Interviewer: A histidine sits on a helix at this site, in a surface that also offers hydrophobic side chains and several acids. The target is the PRD domain protein EF_0829/AHA_3910 from Morganellaceae, possibly just one domain of it, and the binder is a nanobody.

The target sequence is: MVKNNLEPMEVTKELLLTISDRLKEIGSYTTNIQQQMMESHVKAMVLRAKTGELLPAVDKSLFTDISLESMQLAEQIINMLPGLAIEEAWLLSVHFEIARANS

The starting nanobody is: QVKLQQSGGGLVQPGGSLRLSCAASESIDGAIAMGWYRQAPGNQRELVATIGFFGLIRYADSVKGRFTISRDNAKNTVYLQMNNLEPGDTAVYYCNLAYPWDTGELHDYWGQGTQVTVSS

How do they meet?

Designer: The structures and binding changes here are a prediction model's informed guesses, and none is measured. Numbering runs sequentially along each chain, with no antibody scheme. The nanobody's CDR1 loop rests on target Leu62 and Val94, CDR2 covers Thr64 through Ile66 plus Glu97 and Ile98, and CDR3 lies around that histidine, His41.

Interviewer: The first candidate is Asp102→Arg in CDR3. The aspartate makes backbone hydrogen bonds with target Ser40 and His41. What happens?

Designer: Computed binding goes up, making this the current lead. Arg102 keeps both bonds and packs against target Met37 and Ser40, though binder Ala33 loses target Leu62. Arginine's long carbon stem probably suits the methionine better than a short acid does.

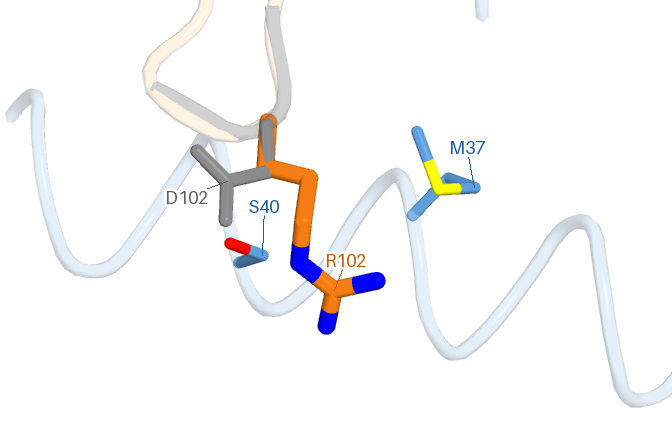
Asp102→Arg near target Met37 and Ser40, with the old side chain gray, the new one orange and target residues blue. Only one of the repeated predictions is pictured each time, with dashes for its possible hydrogen bonds; a bond that most other predictions lack is treated as absent in the text.

Interviewer: What about Phe54→Tyr/Thr103→Ile? Phe54 lies against target Asp65, Ile66 and Glu97, with a backbone hydrogen bond to Asp65. Thr103 touches target Ala44 and has a backbone hydrogen bond to Arg48.

Designer: Computed binding goes down sharply, and no reliable pose emerges. One swap adds a hydroxyl and the other trades one for bulk. Either could be responsible.

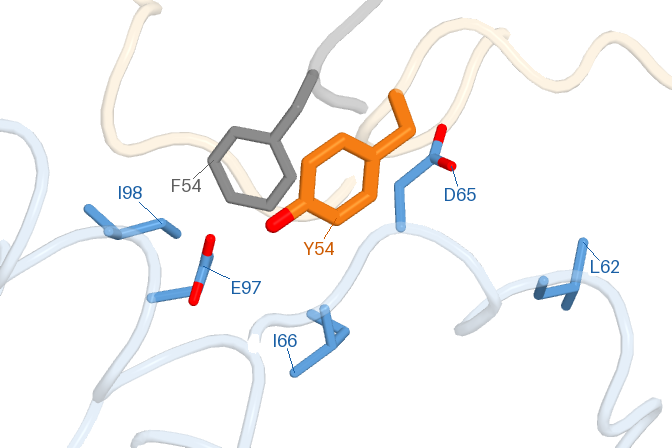
Phe54→Tyr with target Leu62, Asp65, Ile66, Glu97 and Ile98.

Interviewer: And Thr103→Ser alone, at that spot by target Ala44 and Arg48?

Designer: It sends computed binding far down. Serine keeps the Arg48 bond but loses Ala44, and binder Arg102 comes off target Met37. Serine lacks only threonine's methyl group, so that branch may help seat the loop.

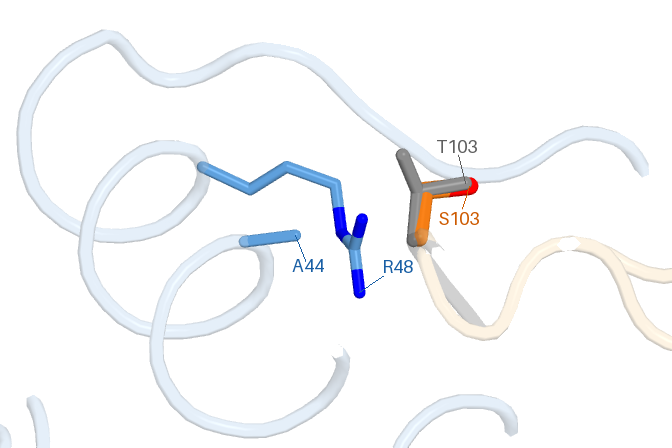
Thr103→Ser beside target Ala44 and Arg48.

Interviewer: Take Phe53→Tyr/Gly104→Glu. Phe53 rests on target Ile98, while Gly104 grazes target His41 and Leu91.

Designer: Computed binding drops steeply, with no dependable placement of the nanobody. A charged side chain may not fit where glycine sits, but the pair leaves the cause open.

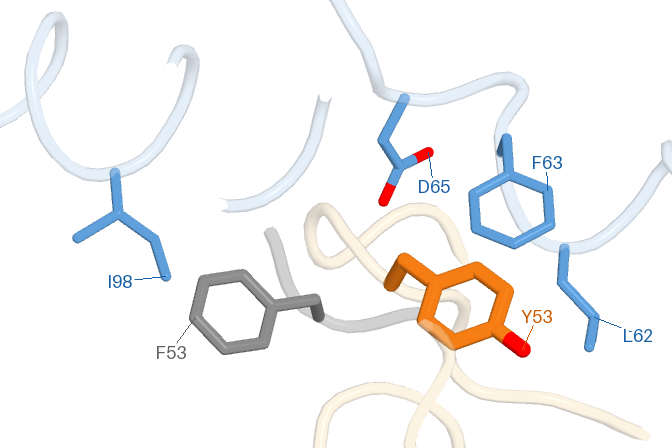
Phe53→Tyr overlaid on the earlier pose, with target Leu62, Phe63, Asp65 and Ile98.

Interviewer: How does Phe53→Leu/Gly104→Ile fare, starting from those same contacts?

Designer: Again computed binding goes far down and the pose is uncertain. Both candidates give position 104 a side chain, which suggests crowding or backbone strain, though both also alter position 53.

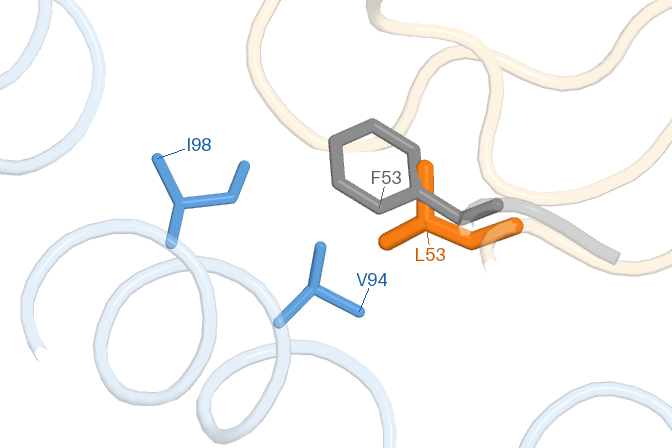
Phe53→Leu near target Val94 and Ile98.

Interviewer: In CDR1, Asp29 has no lasting contact with the target. What does Asp29→Ser do?

Designer: Computed binding goes down. Serine makes no lasting contact either, so the contacts don't explain it.

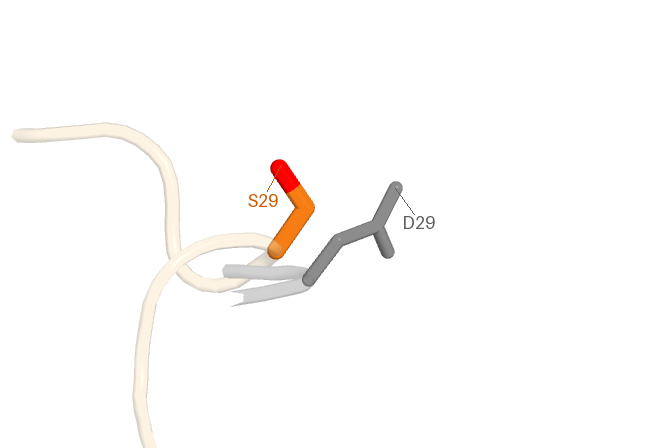
Asp29→Ser, with no target residue close enough to draw.

Interviewer: What about Phe53→Leu by itself, replacing the ring on target Ile98?

Designer: Computed binding goes up, and Leu53 joins Arg102 in the current lead. Leucine still touches Ile98, perhaps fitting it more comfortably than a rigid ring. This also points to Gly104→Ile as the trouble in the earlier pair.

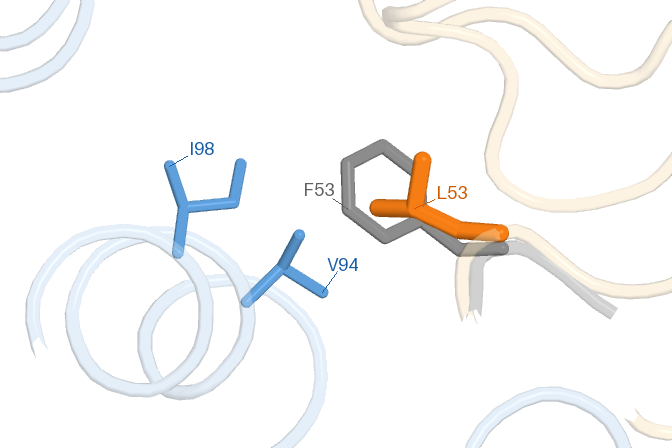
Phe53→Leu beside target Val94 and Ile98.

Interviewer: Consider Phe54→Tyr/Gly55→Ala. Phe54 now sits against target Asp65, Ile66, Glu97 and Ile98, and Gly55 just brushes Asp65.

Designer: There is a large fall in computed binding. Tyr54 packs against target Glu97 and Ala101 and hydrogen-bonds to their backbones, but leaves Asp65, Ile66 and Ile98. Ala55 has no steady partner. The hydroxyl may draw the ring out of its hydrophobic seat, or alanine may distort the turn.

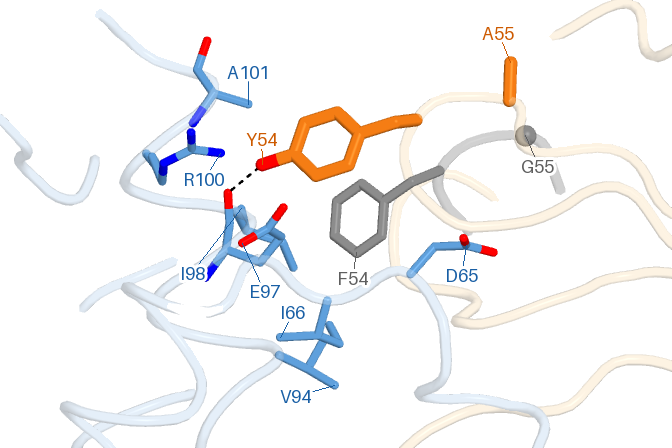
Phe54→Tyr/Gly55→Ala with target Asp65, Ile66, Val94, Glu97, Ile98, Arg100 and Ala101.

Interviewer: And Arg58→Ser/Thr103→Asn? Arg58 skims target Ser61 and Thr64, and Thr103 still meets Ala44 and Arg48.

Designer: Computed binding goes down a long way, leaving no trustworthy pose. Losing threonine could be enough, given the serine result at 103, but the swap at 58 may contribute.

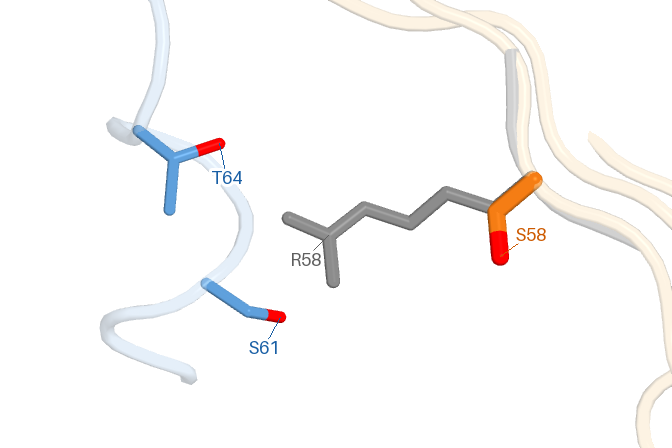
Arg58→Ser overlaid on the earlier pose, near target Ser61 and Thr64.

Interviewer: Phe54→Arg replaces the ring that touches the target's Asp65, Glu97 and two isoleucines. Which way does that go?

Designer: Computed binding goes down. Arg54 forms a salt bridge with Glu97 and a backbone hydrogen bond to Asp65, packing against both. Binder Leu53 and Gly55 also gain backbone bonds to Asp65, and Leu53 reaches Glu97. But position 54 loses target Ile66 and Ile98, and the polar gains apparently don't repay that hydrophobic packing.

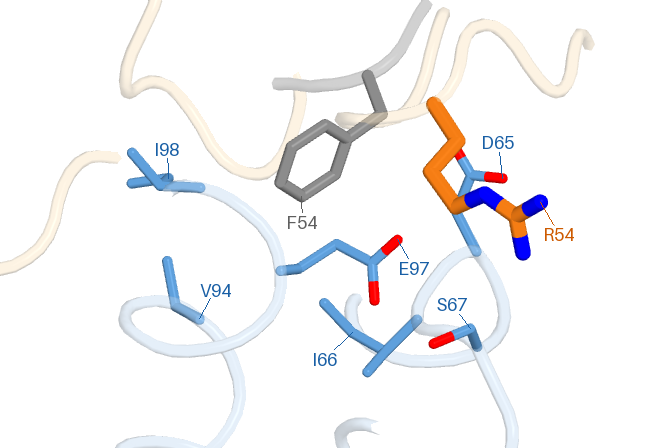
Phe54→Arg among target Asp65, Ile66, Ser67, Val94, Glu97 and Ile98.

Interviewer: Phe54→Tyr/Arg102→Thr changes that same ring, along with the arginine that lies on target Met37 and bonds to the His41 backbone. The result?

Designer: Computed binding falls heavily, and the complex has no clear arrangement. Every candidate with Tyr54 so far fares badly, but always alongside another swap. Here threonine may also be too short to reach Met37.

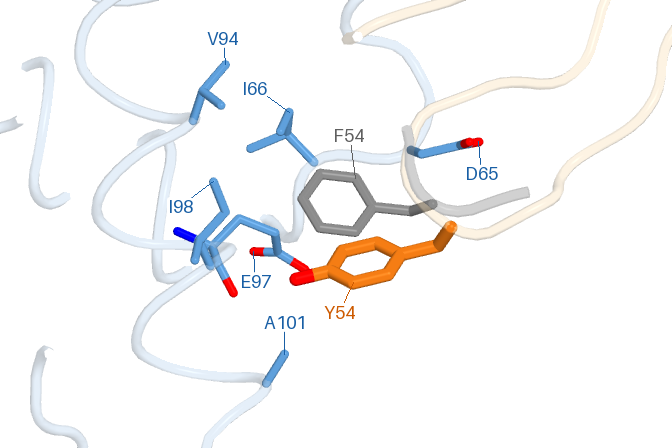
Phe54→Tyr with target Asp65, Ile66, Val94, Glu97, Ile98 and Ala101.

Interviewer: What does Gly104→Leu do alone, where glycine lightly touches target His41 and Leu91?

Designer: It takes computed binding far down, with no settled pose. This single swap supports the idea that position 104 has little room, or needs a backbone shape that glycine adopts most easily.

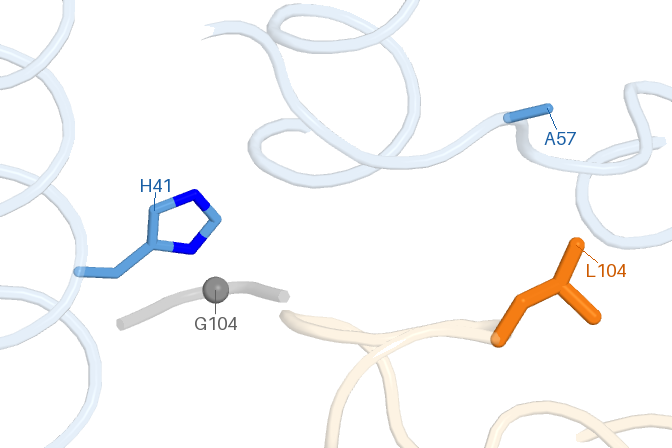
Gly104→Leu overlaid on the earlier pose, by target His41 and Ala57.

Interviewer: Now Thr103→Val/Leu106→Asn. Thr103 has its Ala44 and Arg48 contacts, and Leu106 only grazes target Val58, Leu62 and Leu91.

Designer: Computed binding goes down steeply, and no pose is convincing. Valine keeps threonine's shape without its hydroxyl, while asparagine brings a polar group to a greasy patch. Either might hurt.

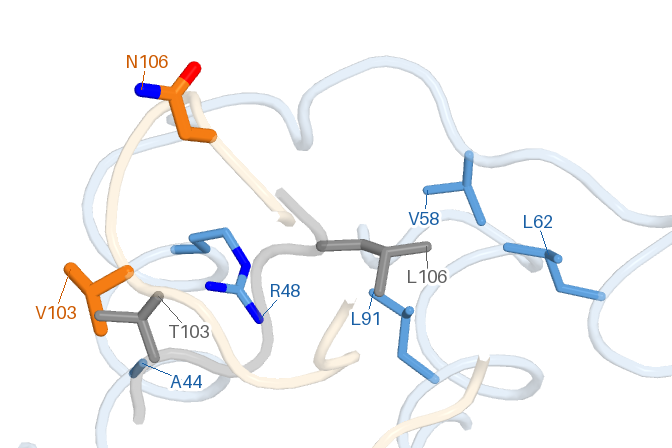
Thr103→Val/Leu106→Asn with target Ala44, Arg48, Val58, Leu62 and Leu91.

Interviewer: In Gly30→Ile/Pro100→Leu, neither old residue touches the target consistently. What follows?

Designer: Computed binding goes up, and both swaps enter the current lead. Ile30 reaches target Met37 and Ile98, and Leu100 settles against His41, Leu91 and Val94. Covering more hydrophobic surface is the likely reason, though the credit can't be divided. Binder Thr103 loses target Ala44, so that contact alone probably doesn't explain the preference for threonine.

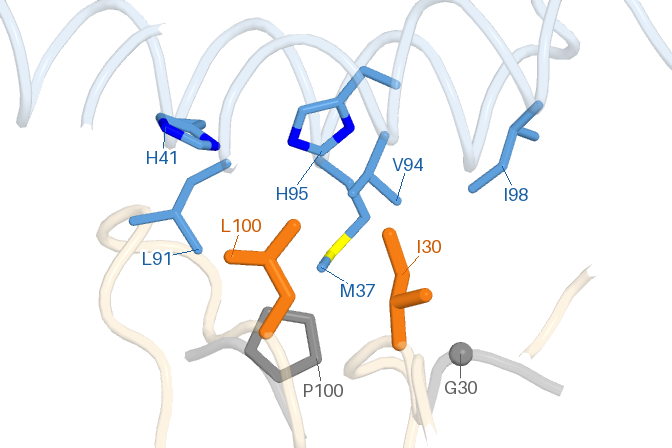
Gly30→Ile/Pro100→Leu with target Met37, His41, Leu91, Val94, His95 and Ile98.

Interviewer: How about Ala33→Gln/Ala98→Ile? Ala33 barely reaches target Leu62, and binder Ala98 has no regular contact.

Designer: Computed binding rises, and this pair is carried into the current lead too. Gln33 and the binder's new Ile98 both press against target Leu62, while binder Ile32 loses target Phe63. Together the longer side chains probably enclose that leucine better.

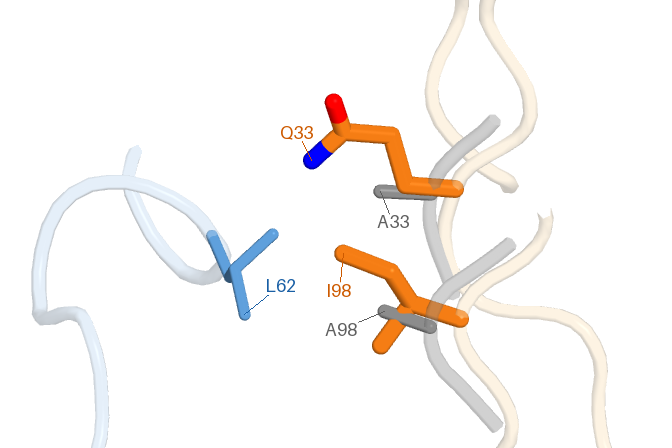
Ala33→Gln/Ala98→Ile around target Leu62.

Interviewer: And Gly52→Asn/Asp108→Glu, at two positions with no steady hold on the target?

Designer: Computed binding goes down. Asn52 hydrogen-bonds to target Asp65 and binder Leu106 gains target Val58, while Glu108 stays unengaged. However, binder Ile28, Ile30 and Leu56 lose target Met37, Ile98 and Thr64, respectively. The lost packing may outweigh the gains.

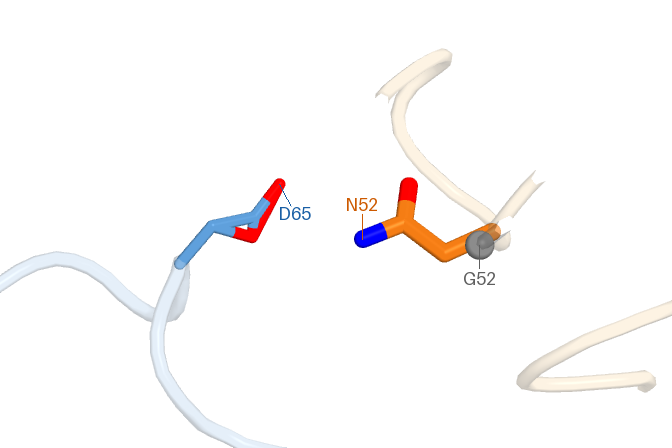
Gly52→Asn beside target Asp65.

Interviewer: What of Leu53→Pro/Leu56→Trp? Leu53 touches target Ile98, and Leu56 lies along target Thr64 and Asp65.

Designer: Computed binding goes down sharply. Pro53 has no stable contact, and Trp56 keeps only Asp65. Binder Ile32 regains target Phe63, but binder Ile28, Ile30 and Phe54 lose target Met37, Ile98 and Asp65, respectively. Proline's rigidity or tryptophan's bulk may displace CDR2 and disturb its neighbor.

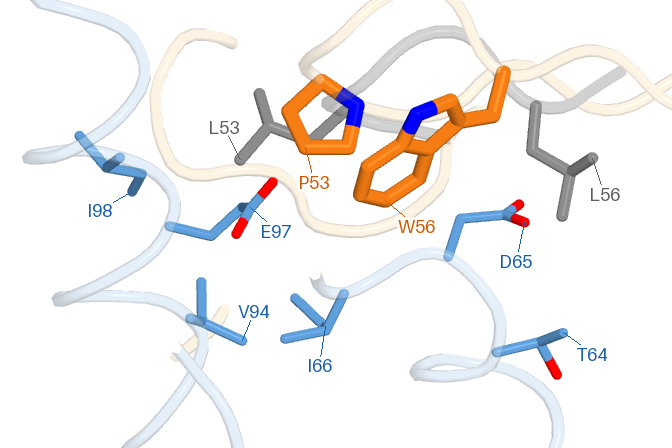
Leu53→Pro/Leu56→Trp with target Thr64, Asp65, Ile66, Val94, Glu97 and Ile98.

Interviewer: Which design comes out best overall?

Designer: The one carrying Gly30→Ile/Ala33→Gln/Phe53→Leu/Ala98→Ile/Pro100→Leu/Asp102→Arg. Its computed binding is far above the start's, and its interface is confidently predicted.

Its sequence is: QVKLQQSGGGLVQPGGSLRLSCAASESIDIAIQMGWYRQAPGNQRELVATIGLFGLIRYADSVKGRFTISRDNAKNTVYLQMNNLEPGDTAVYYCNLIYLWRTGELHDYWGQGTQVTVSS

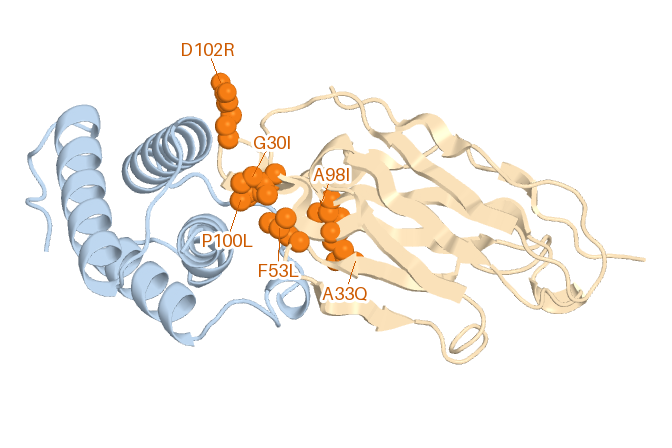
The whole final complex, with the target pale blue, the binder pale orange and side chains that differ from the start as orange spheres.

Interviewer: So what does this target want from a binder?

Designer: The predictions favor broad hydrophobic coverage of its helices. Binder Ile28 and Arg102 cover target Met37, with Arg102 also making backbone bonds to Ser40 and His41. Binder Ile30, Leu53 and Phe54 gather around target Ile98, with leucine preferred at 53 and a plain aromatic ring at 54. Binder Ile32, Gln33 and Ile98 surround target Leu62, and binder Leu100 fills the patch of His41, Leu91, Val94 and His95, with Leu106 alongside.

They also favor keeping the binder's Thr103, Gly104 and Asp29, however modest or absent their contacts. They disfavor bulk at 104, trimming 103 to serine, and exchanging hydrophobic packing for hydrogen bonds or a salt bridge around target Asp65 and Glu97.